Researcher: The target is ribosomal protein S18-alanine N-acetyltransferase from Gammaproteobacteria. Its site spans helices, strands and loops, mixing aromatic side chains with charged ones, and the binder is a nanobody.

Target sequence: MKNKIIFSKITDQDWPQIMAIEQQAYPNPWPLKIMLDCQQAGYQCIKGCYESSPQTILCYAFLMIGFEESNLLNISVNPNYQRQSIASQLLYRLLLISRINHAKQMWLEVRESNQPAIAMYEKHGFRRIGLRKNYYQYTTKHGTQVKEHAILMSKSIV

Starting nanobody: EVQLLESGGGEVQPGGSLRLSCAASGFTFSISHMSWYRQAPGKQREWVSTIWREGRTNYAESVKGRFTISRDNAKNTLYLQMSSLRAEDTAVYYCAKAIGSAHGVWGAPDSWGQGTLVTVKP

Computed backbone of the complex, before any changes:
């Protein structure tokens, strides 16, 4: 029996779990201040939980709605769960939110090395639009300097 | 240290124009996405406009066609040209730098200026 995912707005009680997931999932995690600033600025801040386990956060996303466009800022899945299925369901939800808000196109940027994410976006109809050289410049948790290109992708929303 | 200094606010009649500036330092301006936000009295801060590093722009629906965001990378300066101003545009306007993200999304607001007040007379 498949466990249904319920999507809802992030609340103040969710931040400790979200930060734990972010820190576990990425070598260069967003700090909490950035996530709070997105919420304060009125961005769509969405979490997903199984209906049977509503206290456990499976995934979350941050989406900016502009005039006739949306921009996917962060889409993340708890690494303890099957990432591909959960990410696809969350992306479908974000596309619905974008369409309801009259977006005709969704934009995102993704690290060139993140081939699984690129493949998922392409499966959902995103196309590669361009390359932003050395967009990602950061120091990892281990002190390593990273410079990496971003692939700009977009999808028309019907 | 990131510094963002807004200027150009003031009092204006309905239908008037203002040009806001934001002088930036302490980071590599030319590779950053930059945004304007505003906060009216008693309201939440709201997004106004973004200019991406390659020059793409977008606007909140309430300002589209009236406001123009631009940047001068040689001067490390962000601009907001506001025209056809209305009473509902009265707010403190904030410049913001977007952070680049390590996990494949473009950044969110990282740092804020102190703001510049725009008052459109009723």

Modeller: Every structure and outcome here reflects a computational view of the interface, not a laboratory measurement. Numbering runs sequentially along each chain, without an antibody scheme. Each design is compared with the parent sequence, meaning the best one so far.

Researcher: In the binder's CDR2, Asn58 lies against target Gly66 and hydrogen-bonds to Glu69 and the Phe67 backbone. In CDR3, Gly104 grazes target Tyr136. Is Asn58 to Asp with Gly104 to Gln likely to hurt the interaction?

Modeller: Yes, it is predicted to hurt, and no reliable pose emerges. Aspartate may repel target Glu69, but the two substitutions cannot be judged separately.

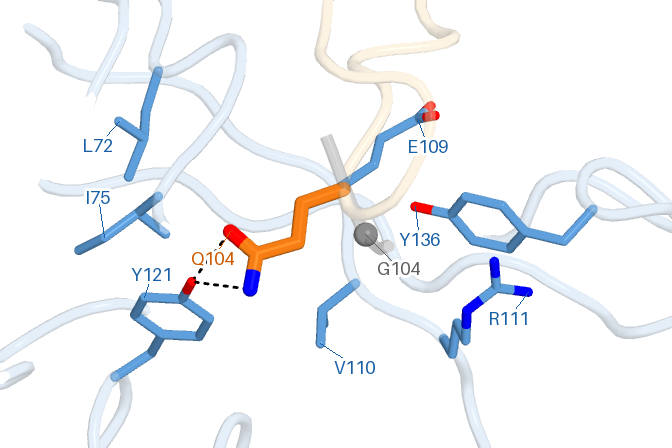
Gly104 to Gln, with the old residue gray, the new one orange, and target residues including Glu109, Arg111 and Tyr136 blue. Here and below, any dashes link polar atoms that lie close in one sampled model; the description keeps to bonds found in a majority of the models.

Researcher: Ala102 in CDR3 only brushes target Asn28 and Tyr136. Does the Ala102 to Tyr design hold on as well as before?

Modeller: Yes, about as well in the prediction, so the parent sequence stays. The tyrosine rests on target Trp30 and Pro31, and the binder's Gly104 backbone gains a hydrogen bond to target Tyr136. These added contacts bring no clear benefit.

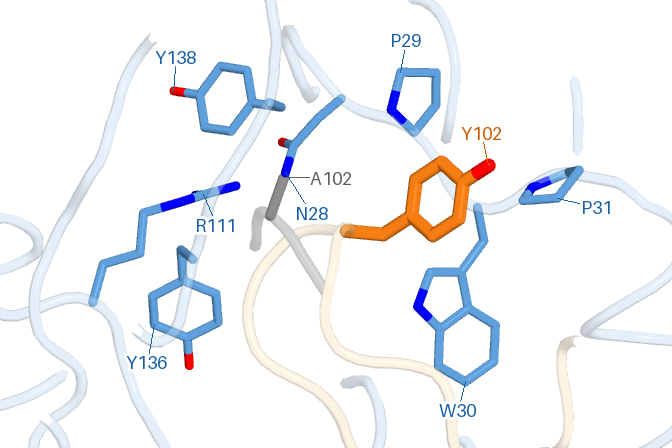
Ala102 to Tyr near target Asn28, Trp30, Pro31 and Tyr136.

Researcher: Binder Gly104 skims target Tyr136, and its neighbour Val105 skims target Tyr135 and Tyr136. Is Gly104 to Ile with Val105 to Met favourable or unfavourable?

Modeller: Unfavourable, as modelled, with no dependable placement of the nanobody. The loop may need glycine's small size or flexibility, though methionine could also be responsible.

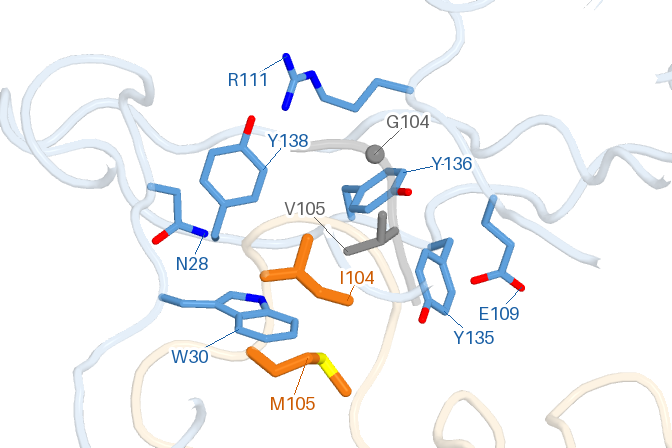
Gly104 to Ile and Val105 to Met, laid onto the parent pose near target Trp30, Tyr135 and Tyr136.

Researcher: Ile99 in CDR3 has only a glancing contact with target Tyr135. Does binding get worse or better with Ile99 to Asn?

Modeller: Worse, the prediction says, and the pose is uncertain. So faint an original contact does not explain the loss.

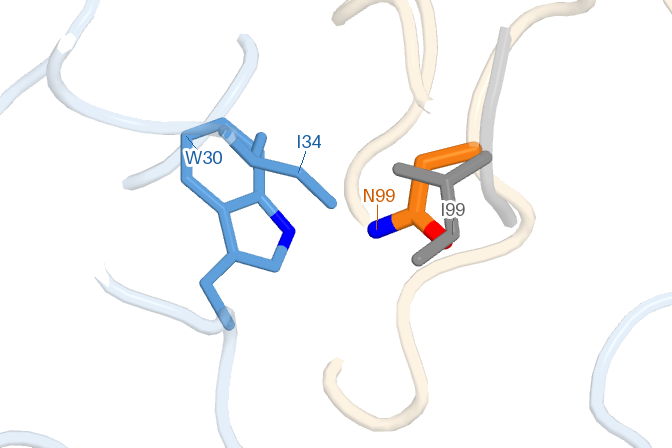
Ile99 to Asn near target Trp30 and Ile34.

Researcher: Arg56 in CDR2 forms a salt bridge with target Glu69, hydrogen-bonds to Asn71 and leans on Trp107, though it sits near the target's positive Arg132. Does Arg56 to His improve complementarity?

Modeller: No, predicted binding worsens, without a trustworthy pose. Histidine is shorter and mostly uncharged, so it probably cannot replace the salt bridge.

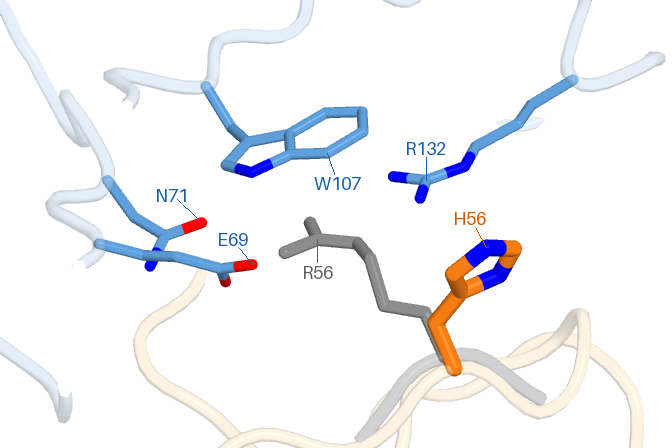
Arg56 to His, laid onto the parent pose beside target Glu69, Asn71, Trp107 and Arg132.

Researcher: Back at binder Ile99, which just reaches target Tyr135, would Ile99 to Trp raise or lower binding?

Modeller: It is expected to lower it, and the new contacts are unclear. With both a small polar residue and a large aromatic one faring worse, isoleucine's shape may suit this version of the loop.

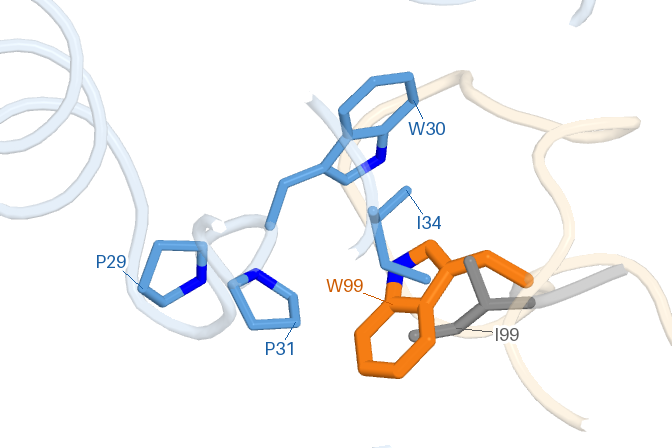
Ile99 to Trp near target Trp30, Pro31 and Ile34.

Researcher: Arg56 to Glu reverses the binder charge that pairs with target Glu69 and lies near target Arg132. Is that likely to hurt?

Modeller: Yes, the computed interaction suffers, and no pose is convincing. Any attraction to Arg132 is plausibly outweighed by putting an acid beside Glu69.

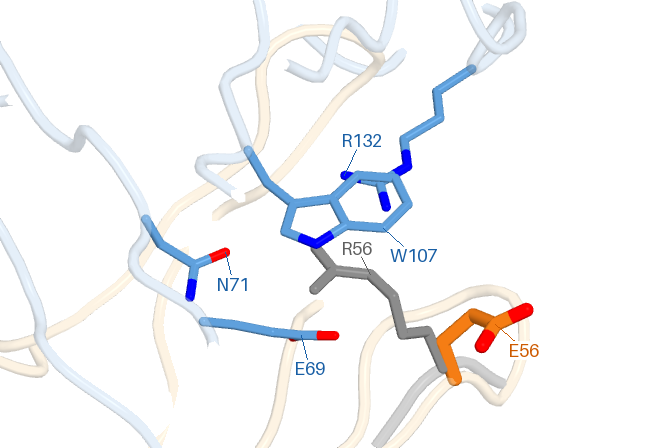
Arg56 to Glu, overlaid on the parent pose with target Glu69, Asn71, Trp107 and Arg132.

Researcher: Binder Arg56 engages target Glu69, Asn71 and Trp107, while Asp110 in CDR3 hardly meets target Lys33. Does Arg56 to Leu with Asp110 to Trp hold on as well?

Modeller: No, it is predicted to hold less well, with no settled pose. Leucine cannot make arginine's polar contacts, which fits the other losses at position 56, although the tryptophan may contribute.

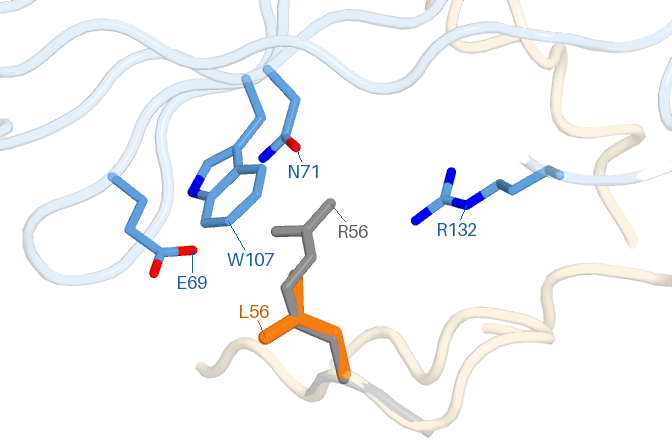
Arg56 to Leu, overlaid on the parent pose near target Glu69, Asn71 and Trp107.

Researcher: Binder Asn58 contacts target Gly66 and hydrogen-bonds to the Phe67 backbone and Glu69. Is Asn58 to Phe favourable or unfavourable?

Modeller: Favourable, by a large predicted margin, and this becomes the parent sequence. The ring lies against target Glu69 and Trp107. Binder Trp52 trades target Met64 and Asn71 for Trp107 and Leu152, binder Ile99 gains target Asp37, and binder Arg56 loses its bond to target Asn71. Aromatic packing around Trp107 seems worth more than the lost hydrogen bonds, which must compete with water.

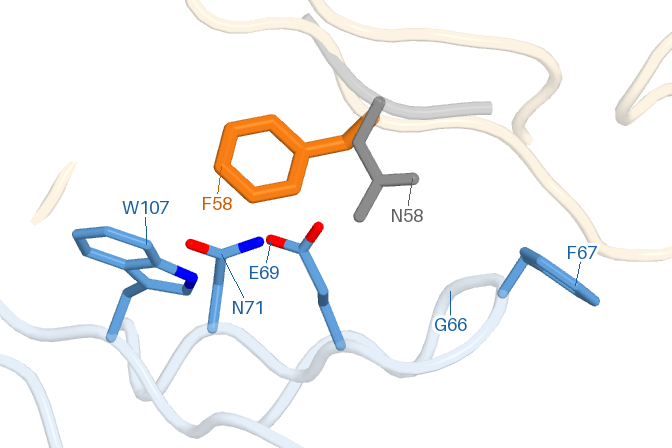
Asn58 to Phe among target Gly66, Phe67, Glu69 and Trp107.

Researcher: In this parent sequence, binder Ala102 lightly touches target Glu109, Tyr135 and Tyr136. Is binding worse or better with Ala102 to Tyr now?

Modeller: Worse, as computed. Tyrosine meets target Trp30, Pro31 and Ile34, and the CDR3 backbone gains hydrogen bonds to target Asn28, Tyr136 and Gln137. However, binder Ile99 loses its packing against target Asp37, Cys38 and Tyr43, suggesting that the loop cannot seat both side chains at once.

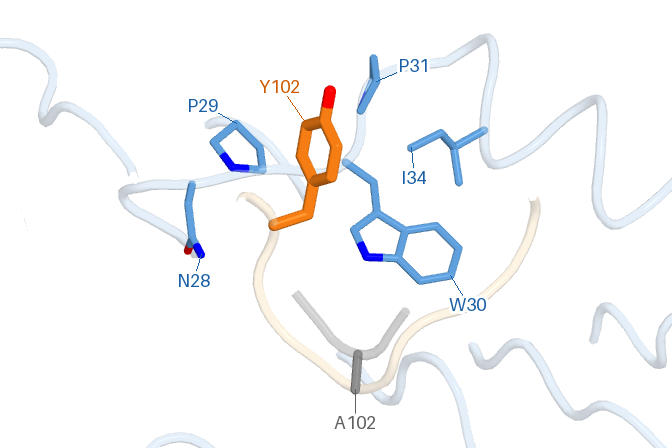
Ala102 to Tyr, with the old binder laid onto the new pose, near target Trp30, Pro31 and Ile34.

Researcher: Trp106 in CDR3 sits on target Trp30 and Pro31 and hydrogen-bonds to the Asn28 backbone. Does Trp106 to Leu improve complementarity?

Modeller: No, modelled binding is essentially unchanged, and the substitution is not kept. Leucine finds no lasting contact, while the binder's framework Trp47 gains a backbone hydrogen bond with target Ala41. The contacts of Trp106 appear dispensable, or are compensated for.

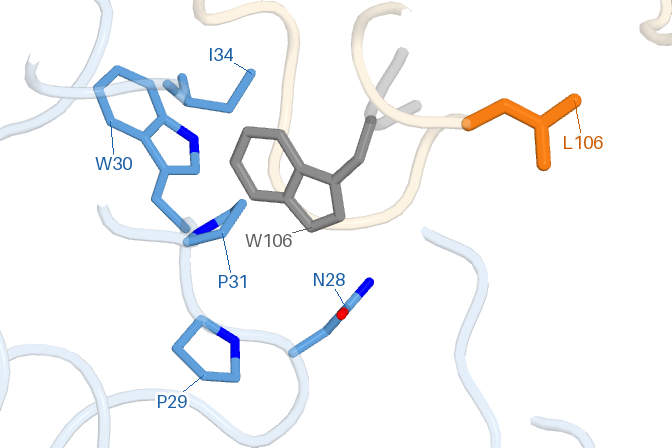
Trp106 to Leu beside target Asn28, Trp30 and Pro31.

Researcher: Binder Trp52 presses against target Trp107, Arg132 and Leu152, and binder Ile99 against target Asp37, Cys38 and Tyr43. Would Trp52 to Thr with Ile99 to Phe raise or lower binding?

Modeller: Lower it sharply, by prediction, leaving no credible pose. Threonine probably leaves a gap and phenylalanine may crowd its site, but their shares of the loss are unknown.

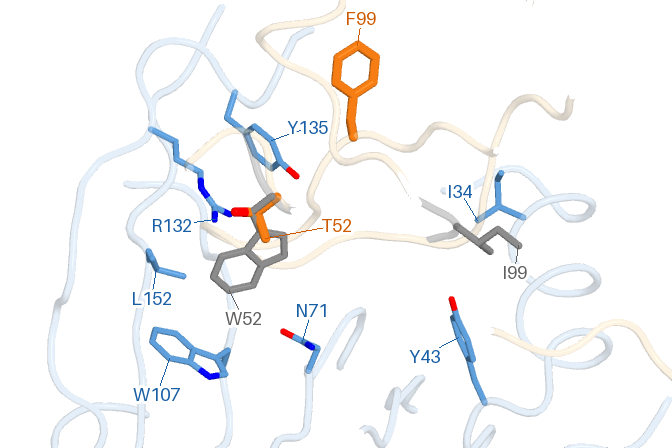
Trp52 to Thr and Ile99 to Phe, laid onto the parent pose near target Tyr43, Trp107, Arg132 and Leu152.

Researcher: Binder Gly104 only grazes target Asn28, Tyr135 and Tyr136. Is Gly104 to Phe likely to hurt?

Modeller: Yes, the predicted loss is large. The ring reaches target Trp30 and Leu73, but binder Phe58 comes off target Trp107. Bulk here may disturb packing elsewhere, consistent with the poorer designs containing glutamine or isoleucine at 104.

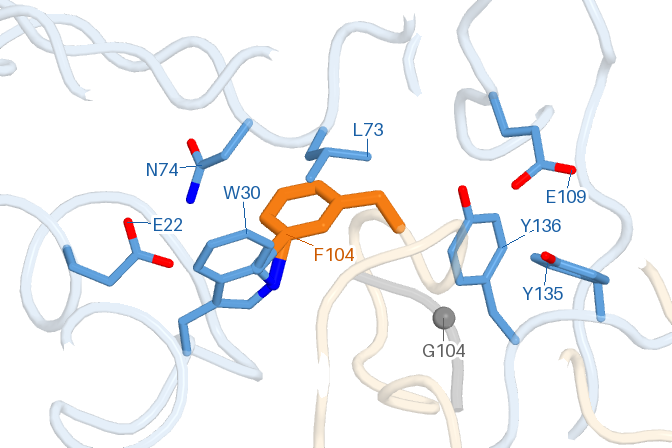
Gly104 to Phe among target Trp30, Leu73, Tyr135 and Tyr136.

Researcher: Arg53 in CDR2 lies against target Arg132. Does the Arg53 to Pro design hold on as well as before?

Modeller: Yes, and it is predicted to hold better, making it the parent sequence. Proline scarcely contacts Arg132, and binder His33 loses its hydrogen bond to target Tyr135. The gain may come from removing a positive charge beside another, or from stiffening the loop.

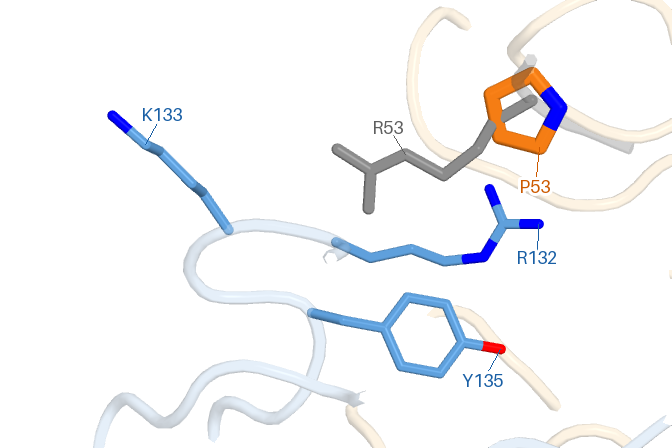
Arg53 to Pro beside target Arg132, Lys133 and Tyr135.

Researcher: Binder Ile99 rests on target Asp37, Cys38 and Tyr43, while binder Ala102 brushes target Trp30. Is Ile99 to Ser with Ala102 to Tyr favourable or unfavourable?

Modeller: Favourable in the prediction, and both are carried forward. The pose shifts, with serine just reaching target Tyr135 and tyrosine covering target Trp30, Pro31 and Ile34. Binder Gly100 and His103 pair backbone to backbone with target Gln137 and Asn28, respectively. His103 also gains a backbone bond to target Trp30 but loses its bond to Asn74, and binder Trp47 leaves target Tyr43. Serine may give the loop room to seat tyrosine, though it is not tested alone and Pro53 is now present too.

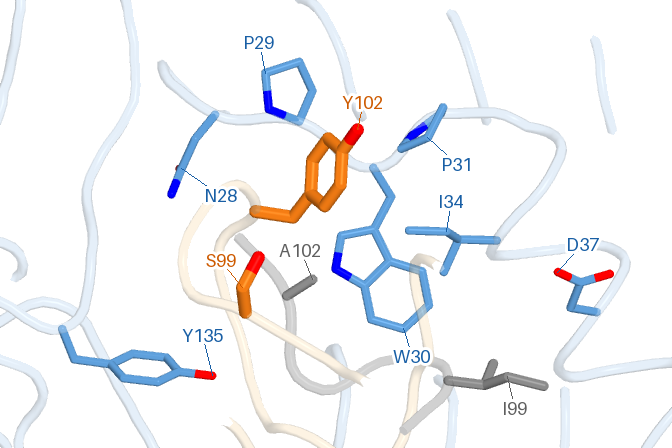
Ile99 to Ser and Ala102 to Tyr near target Trp30, Pro31, Ile34, Asp37 and Tyr135.

Researcher: With binder Tyr102 on target Trp30, Pro31 and Ile34, does Tyr102 to Gln make binding worse or better?

Modeller: Far worse, as modelled. Glutamine lies against target Asn28 instead, and its backbone bonds to target Arg111. The backbone pairings with target Gln137 and Asn28 disappear, so in this setting the ring probably anchors the loop.

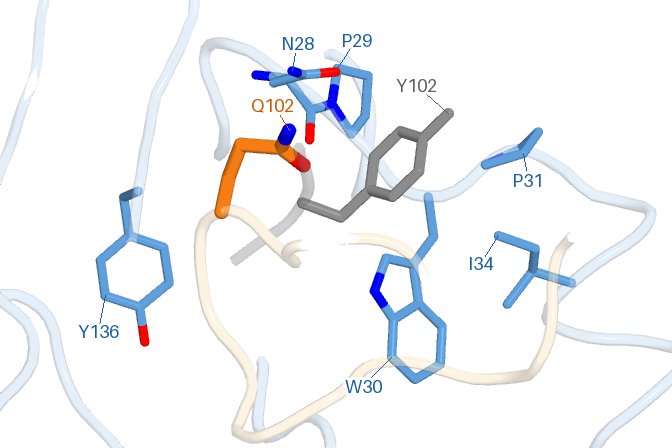
Tyr102 to Gln near target Asn28, Trp30, Pro31 and Ile34.

Researcher: Which design ranks best overall?

Modeller: The one combining Arg53 to Pro, Asn58 to Phe, Ile99 to Ser and Ala102 to Tyr. Its predicted binding is far better than that of the start, and its interface is modelled with confidence.

Its sequence: EVQLLESGGGEVQPGGSLRLSCAASGFTFSISHMSWYRQAPGKQREWVSTIWPEGRTFYAESVKGRFTISRDNAKNTLYLQMSSLRAEDTAVYYCAKASGSYHGVWGAPDSWGQGTLVTVKP

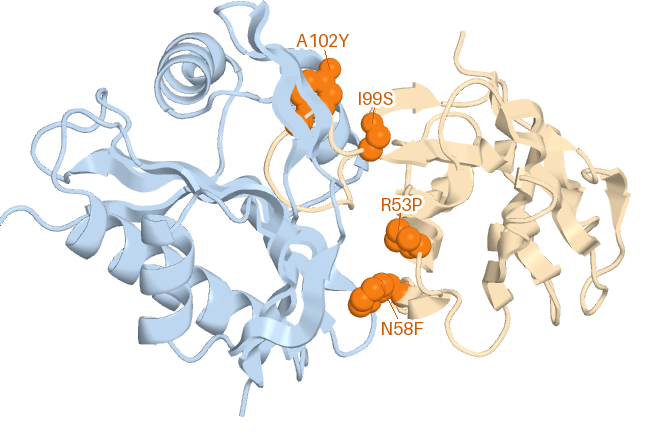
The whole final complex, with the target pale blue, the binder pale orange and side chains that differ from the start as orange spheres.

Researcher: What does this target want from a binder?

Modeller: The predictions favour aromatic side chains on two patches. Binder Trp52 and Phe58 gather around target Trp107, while binder Tyr102 covers target Trp30, Pro31 and Ile34. That tyrosine depends on context, improving on alanine only in the design that also has Ser99 and Pro53.

Around those patches, binder His33 hydrogen-bonds to target Glu109 and Tyr135, binder His103 to target Glu22, and binder Glu54 forms a salt bridge with target Arg132. The framework helps too, with Trp47 on target Met64 and Gly66, and Tyr37 bonded to target Tyr43.

In the binder, the predictions also favour proline over arginine at 53, glycine at 104, and arginine at 56, although that position is varied only in the starting design and ends up simply lying against target Trp107. They argue against bulk at 104, large aromatics at 99, and trading the seated ring at 102 for a flexible polar side chain.